An arginine projects from a strand at the site studied here, on a DUF3237 family protein from Bacillales, sharing that surface with a methionine, an aspartate and neighbouring polar loops. The binder was an antibody Fv. All structures and binding effects below were computed, not measured.

Target sequence: MPKLLYKISGRFVKIDEIGNIPGGERKNFHFMGDCEGEQLKGTLRGVDYALTKDGTVHIHIHELFTTDQGEKITIERNGHSLPSEDPDMILLEGTGRAGTGSSRLAWLNEVPIVWKAWINRKDVHFSAEVYHS

Starting Fv: VH: EVQLQESGPSLVKPSQTLSLTCSVTGDAVADYQWSWIRKFPGNKLEYMGYINYEGDTYYHPSLKSRISITRDTSKNQYYLQLNSVTTEDTATYYCARALLQYWGQGTSVTVSS VL: DIVLTQSPATLSVTPGDSVSLSCRASQSVDLDLHWYQQKSHESPRLLIKYALMLISGIPSRFSGSGSGTDFTLSINSVETEDFGMYFCQQTDSTPSTFGGGTKLEIK

The two are predicted to dock like this:
């Protein structure tokens, strides 16, 4: 059963418009967020190397999570957009892996991650939830 | 709520060792990264170094030969030791938690003969 | 070491004015730039982390912008409690460094 690890309250900070490449339209979305979770509180930032093809956004994210304790966690997430009933909302889901040299958080190195995200097209802000699968 | 308070001498003679204590309440010293920062006359701030949650230290290169940061997790305190001080070490010294969100009130130290 | 240059050194304003404070880095620090306020006889207070993120409890009239080498702290409609020193800090490269400060004072 998936267990919630943390929630992200995030914002987009910069977009690199790459344009059309073989395989689709590429944009790099730079983002930051505050994270709240029982064992994982802190700030994260990352880049989504998004590729849009045939109406689906394919997600590839590299993140750095810095905990309130000062620990650093690298996170790689992959995912895709889902059909949405609300034209202003983009729904995302996917999987991921974390890595850290922290002794307290070494269990993260063994744990696959699943995640969901909600983006309002009219807002620079987004929400996400990250789970231990 | 996290609170930090510096303590130690306000006057130190040149060539002596400056020793300061940061007393922490609210969070365990063992669990976080803790820093020392100083503010010189004229409003110049210098990041001196830290001790992290694993007890590893980082020191500003210009201070590395004479600085030591240590902790006592049973007393919930961490410490600054600065050897061989000169009048150029006259400053207000602050303890702070990582990403400097929580600061002590600061302690003024004068190095003078 | 990365040098952070803050300008202006002193900014004299009337309460209600909107102001912008500049911090320029000698090389890119990406988004690893933080803003502090320090009032007389007080400790520094973190306002903005990672160039853009307002710290919980800081009034929304404060905002940050920029990335790389050019950063701005903005105060929309300055209040009397806002007068004091403002410092930027980079944490991209060791050693971490601070700017020389901007004094915000009443006109």
């Amino acid at each position: 059963m998936p267990k919630l690890l943390y929630k992200i309250s995030g914002r987009f900070v910069k977009i690199d418009e790459i344009g059309n490449i073989p395989g689709g339209e590429r944009k790099n979305f730079h983002f930051m967020g505050d994270c709240e979770g029982e064992q994982l509180k802190g700030t994260l930032r990352g880049v989504d190397y998004a590729l849009t093809k045939d109406g689906t956004v394919h997600i590839h994210i590299h993140e750095l999570f810095t905990t309130d304790q000062g620990e650093k966690i690298t996170i790689e997430r992959n995912g895709h957009s889902l059909p949405s009933e609300d034209p202003d909302m983009i729904l995302l889901e996917g999987t991921g892996r974390a890595g850290t040299g922290s002794s307290r958080l070494a269990w993260l190195n063994e744990v696959p991650i699943v995640w969901k995200a909600w983006i309002n097209r009219k807002d620079v802000h987004f929400s996400a939830e990250v789970y231990h699968s | 709520e996290v609170q930090l308070q510096e303590s130690g001498p306000s006057l130190v003679k040149p060539s002596q060792t400056l020793s300061l204590t940061c007393s922490v309440t609210g969070d365990a010293v063992a669990d976080y990264q803790w820093s020392w920062i100083r503010k010189f006359p004229g409003n110049k701030l210098e990041y001196m170094g830290y001790i992290n949650y694993e007890g590893d230290t980082y020191y500003h290169p210009s201070l590395k030969s004479r600085i030591s940061i240590t902790r006592d997790t049973s007393k919930n305190q961490y410490y600054l030791q600065l050897n061989s001080v000169t009048t150029e070490d006259t400053a207000t010294y602050y303890c702070a938690r990582a990403l400097l969100q929580y600061w002590g009130q600061g302690t003024s130290v004068t190095v003078s003969s | 070491d990365i040098v952070l240059t803050q300008s202006p050194a002193t900014l004299s304003v009337t309460p209600g004015d909107s102001v912008s404070l500049s911090c320029r880095a000698s090389q890119s620090v990406d988004l690893d730039l933080h803003w502090y306020q320090q009032k007389s006889h007080e400790s520094p207070r973190l306002l903005i982390k990672y160039a853009l993120m307002l710290i919980s409890g800081i009034p929304s009239r404060f905002s940050g912008s920029g990335s790389g080498t050019d950063f701005t702290l903005s105060i929309n409609s300055v209040e009397t409690e806002d007068f004091g020193m403002y410092f930027c800090q980079q944490t991209d490269s060791t050693p971490s460094t601070f700017g020389g400060g901007t004094k915000l004072e009443i006109k």

Numbering is sequential along each chain. Binder residues are marked heavy or light; unmarked residues belong to the target. The starting Fv served as the first lead.

## Design 1

Light D32G seemed, in the model, to diminish affinity sharply. The CDR-L1 aspartate had formed a salt bridge with R45, and with glycine no reliable complex was predicted. This suggested that the charge pair anchored the interface, although added backbone flexibility may also have mattered.

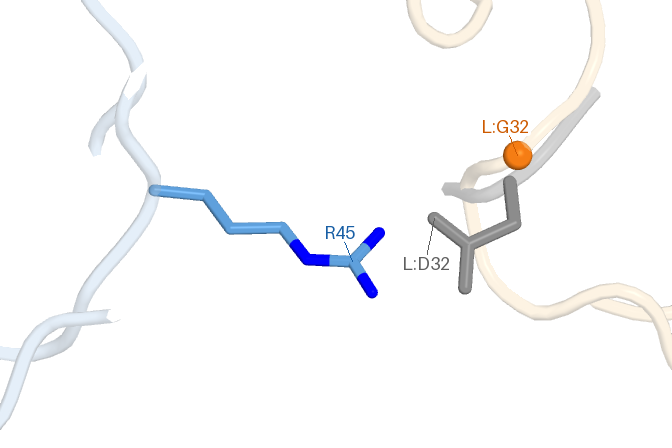
Light D32G beside R45, with the old side chain gray, the new one orange and target residues blue. Each close-up shows one of several predicted models, with close polar atoms joined by dashes; the discussion ignores those that don't recur across predictions.

## Design 2

In the heavy D31Q + heavy Y32V + light L31I + light L52F variant, the predicted interaction was greatly weakened. No dependable binding mode emerged. Previously, heavy Y32 had rested on D68 and Q69 and light L52 on V13, while heavy D31 and light L31 had only grazed the target. No single replacement could be blamed.

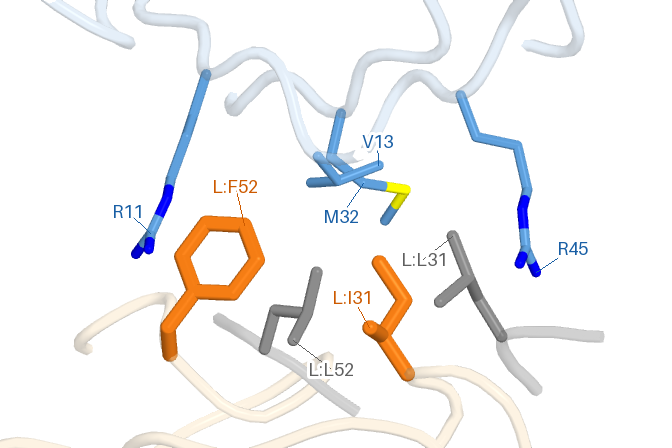
Light L52F + light L31I with target R11, V13, M32 and R45.

## Design 3

Heavy Y53L moved predicted binding upward. The CDR-H2 tyrosine had lain against E71, whereas leucine reached both E71 and Q69. The smaller, branched side chain probably fitted their nonpolar stems better than a flat ring. This design became the current lead.

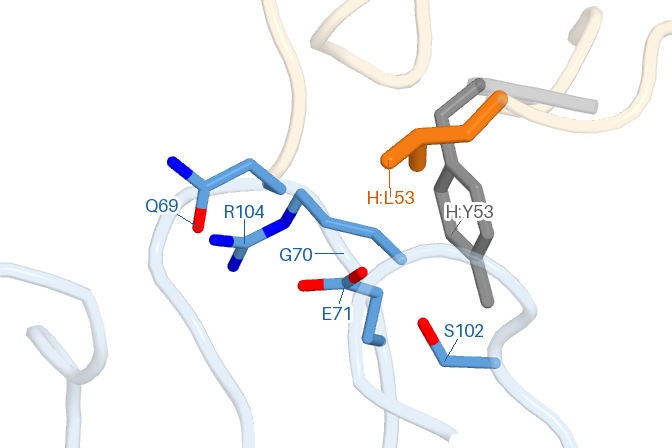
Heavy Y53L with target Q69, G70, E71, S102 and R104.

## Design 4

The model indicated improved binding for light L31Y. Both leucine and tyrosine at this CDR-L1 position leaned on M32, so no new partner explained the gain. Aromatic rings often pair favorably with methionine sulfur, which may have contributed. The replacement was carried forward.

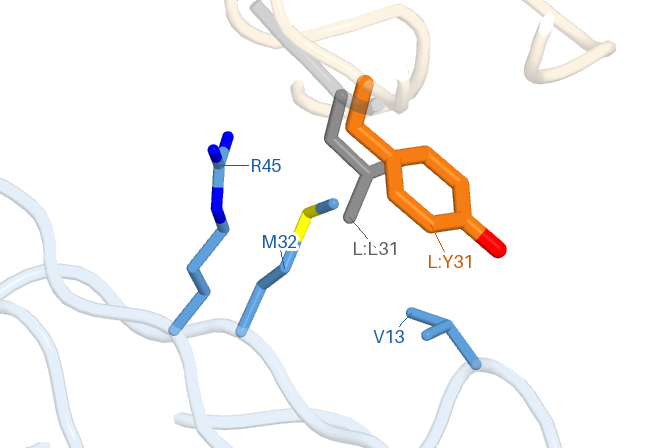
Light L31Y with target V13, M32 and R45.

## Design 5

The heavy E54D variant was predicted to bind about as well as the current lead. Glutamate in CDR-H2 had hydrogen-bonded to the S103 backbone, and the shorter aspartate also bonded to S103. Either acid apparently served this loop, and glutamate was retained.

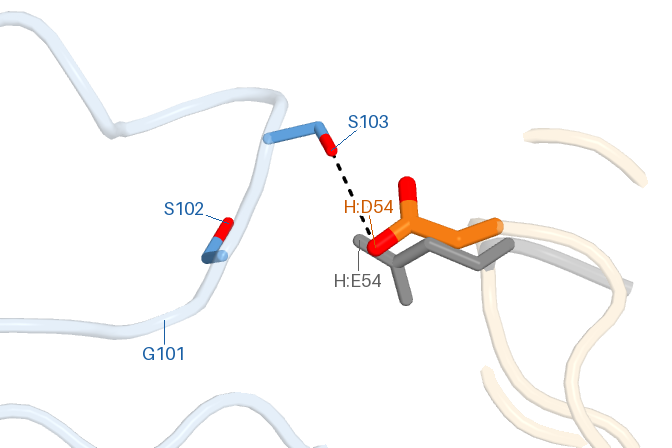
Heavy E54D with target G101, S102 and S103.

## Design 6

Heavy L99Q seemed to leave modelled affinity intact. The CDR-H3 leucine had sat against T66, while glutamine only brushed T66, T67, D68 and G70. Light contact with this polar stretch may have offset the lost packing. The lead was unchanged.

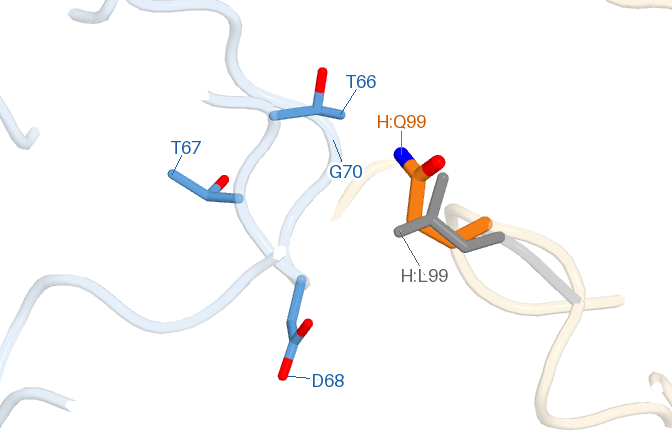
Heavy L99Q with target T66, T67, D68 and G70.

## Design 7

With heavy W34R + heavy L99Q + light I55V + light T94E, the predicted interaction was strengthened. Heavy Q99 settled against D68, replacing the leucine contact with T66, and heavy A98 gained contact with Q69. The other replaced positions made no lasting target contact before or after. Since heavy L99Q alone had been neutral, they may have helped indirectly by repositioning CDR-H3. All four replacements entered the current lead.

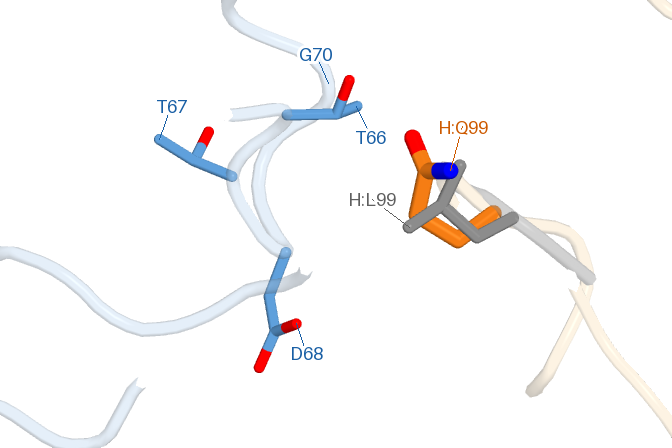
Heavy L99Q with target T66, T67, D68 and G70.

## Design 8

Heavy N52D + heavy L53Y + heavy E54D + light E94K shifted predicted binding downward. Heavy Y53 lay on G70, E71 and S102 instead of Q69 and E71, and heavy D54 lacked the glutamate's hydrogen bonding to S103. Heavy A98 and heavy Q99 also lost their holds on Q69 and D68; heavy 52 and light 94 stayed out of steady contact. Undoing the leucine of design 3 was a plausible but unisolated cause, and the design was dropped.

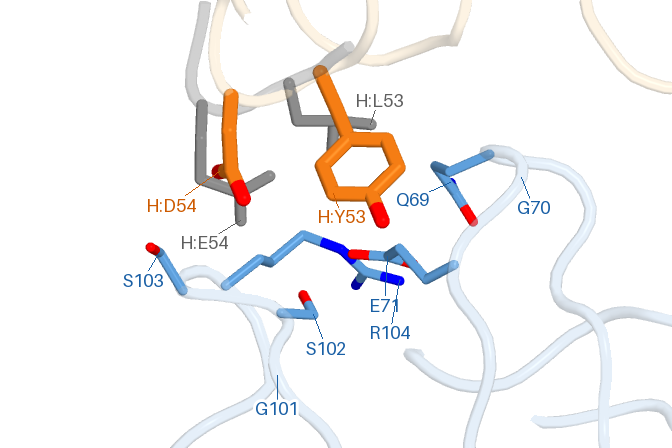
Heavy L53Y + heavy E54D with target Q69, G70, E71 and the G101–R104 loop.

## Design 9

Modelling gave essentially unaltered binding for heavy A28L. Neither side chain at this CDR-H1 position engaged the target consistently, so the extra bulk probably had nothing to act on. Alanine was kept.

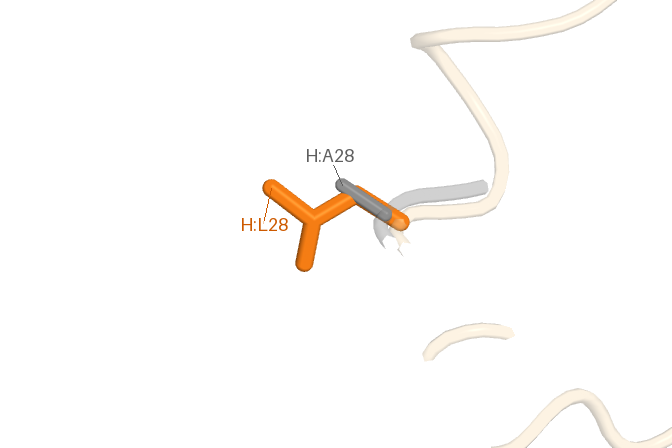
Heavy A28L, with no target residue close enough to be drawn.

## Design 10

The heavy D31L + heavy Q99L + light D32K + light L52F variant was a far poorer predicted binder than the current lead. It could not be placed reliably on the target. Lysine put a positive charge where light D32 had paired with R45, a likely liability given design 1. However, the design also altered the side chains touching D68 (heavy 99), V13 and M32 (light 52) and, faintly, Q69 (heavy 31).

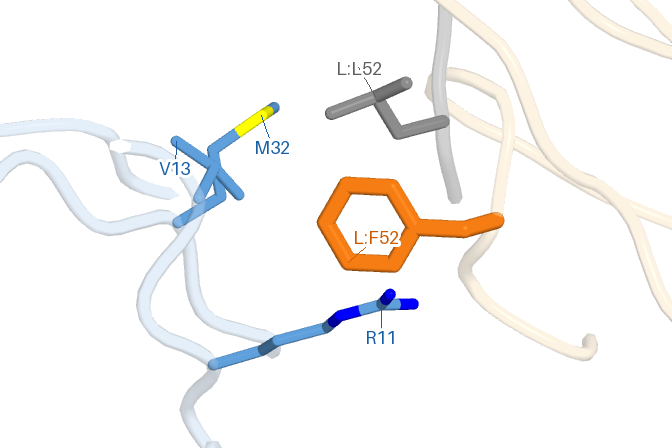
Light L52F with target R11, V13 and M32.

## Design 11

Light K49R appeared to diminish predicted affinity. This framework lysine had combined a salt bridge to D34 with a hydrogen bond to T43. Arginine kept only the salt bridge, and light M53 lost contact with T43. Charge alone was apparently insufficient, perhaps because the broader guanidinium group fitted poorly. Lysine was retained.

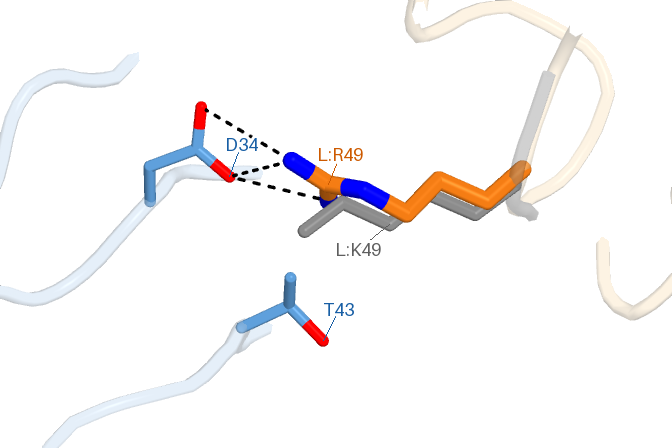
Light K49R with target D34 and T43.

## Design 12

In the heavy L53R variant, the modelled interaction was weakened. Arginine kept leucine's contacts with Q69 and E71 and formed a salt bridge to E71, but it also pressed against the like-charged R104. Packing was lost at heavy E54, heavy A98 and heavy Q99. Repulsion and displacement probably outweighed the new ion pair, and leucine stayed.

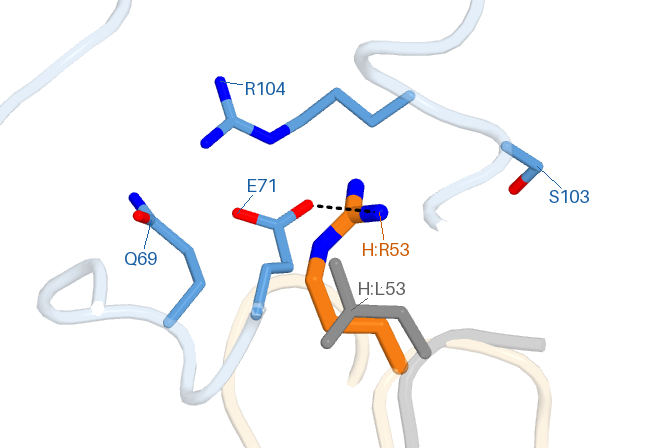
Heavy L53R with target Q69, E71, S103 and R104.

## Design 13

Heavy L53F sent predicted binding steeply downward. Phenylalanine touched G70 as well as Q69 and E71, while heavy A98 lost Q69. These modest changes did not explain so large a drop, but every larger side chain tried here trailed leucine, suggesting limited room. The lead stood.

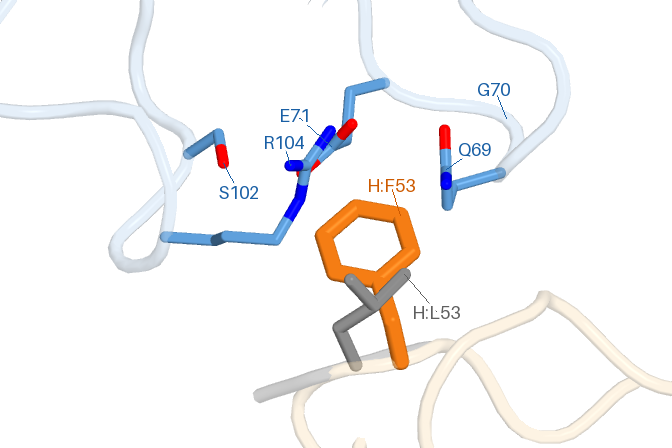
Heavy L53F with target Q69, G70, E71, S102 and R104.

## Design 14

The model indicated severely impaired binding for heavy Y32H + heavy A98Y + light D30M + light Y50R. Heavy H32 kept Q69 but lost D68, and heavy Y98 lay on T66, D68 and G70 rather than Q69. Light M30 could not reproduce the aspartate's salt bridge to R45. Light R50 stayed on M32 but traded packing on T43 for a hydrogen bond. The light K49 bridge to D34 also disappeared, among other losses. New contacts, including light Y31 with V13, apparently did not compensate, and the design was discarded.

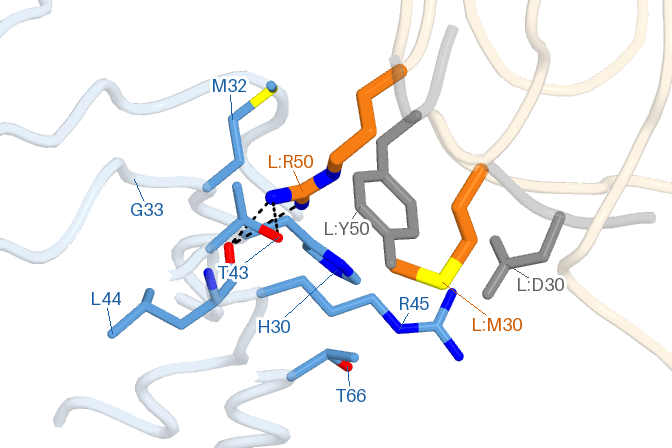
Light Y50R + light D30M with nearby target residues, including M32, T43 and R45.

## Design 15

The heavy Y32G variant was predicted to bind less well than the current lead. The CDR-H1 ring had covered D68 and Q69, whereas glycine scarcely reached Q69. Heavy R97 gained a hydrogen bond to the D68 backbone, but heavy A98 lost Q69, heavy E54 no longer packed against S103 and light D30 lost its bridge to R45. The ring probably helped seat the wider interface and was kept.

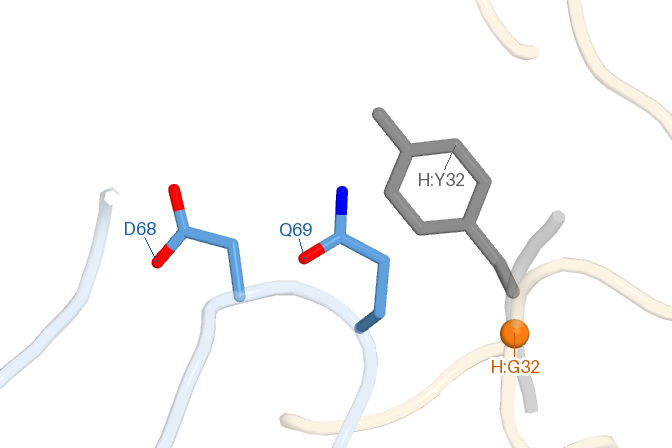
Heavy Y32G with target D68 and Q69.

## Final design and target preferences

Design 7 was the best overall, with a confidently modelled interface and far stronger predicted binding than the start. It carried heavy W34R + heavy Y53L + heavy L99Q + light L31Y + light I55V + light T94E.

Final Fv: VH: EVQLQESGPSLVKPSQTLSLTCSVTGDAVADYQRSWIRKFPGNKLEYMGYINLEGDTYYHPSLKSRISITRDTSKNQYYLQLNSVTTEDTATYYCARAQLQYWGQGTSVTVSS VL: DIVLTQSPATLSVTPGDSVSLSCRASQSVDYDLHWYQQKSHESPRLLIKYALMLVSGIPSRFSGSGSGTDFTLSINSVETEDFGMYFCQQTDSEPSTFGGGTKLEIK

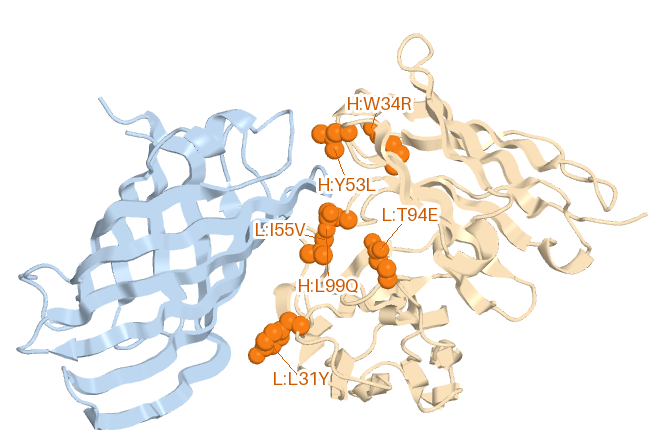
The final complex, with the target pale blue, the binder pale orange and side chains that differ from the start as orange spheres.

On the strands, the predictions favored acidic residues facing R45 (light D32 and light D30) and a lysine linking D34 and T43 (light K49). Aromatic and hydrophobic side chains covered M32 and its surroundings (light Y31, light Y50, light L52 and light M53).

Around the loops, they favored a ring over D68 and Q69 (heavy Y32), a compact aliphatic residue against Q69 and E71 (heavy L53) and a hydrogen-bonding acid at S103 (heavy E54). Heavy A98 and heavy Q99 completed the contact with Q69 and D68.

The predictions argued against removing the charge at light 32, stripping the ring from heavy 32, placing arginine at light 49, and putting aromatic or positively charged residues at heavy 53.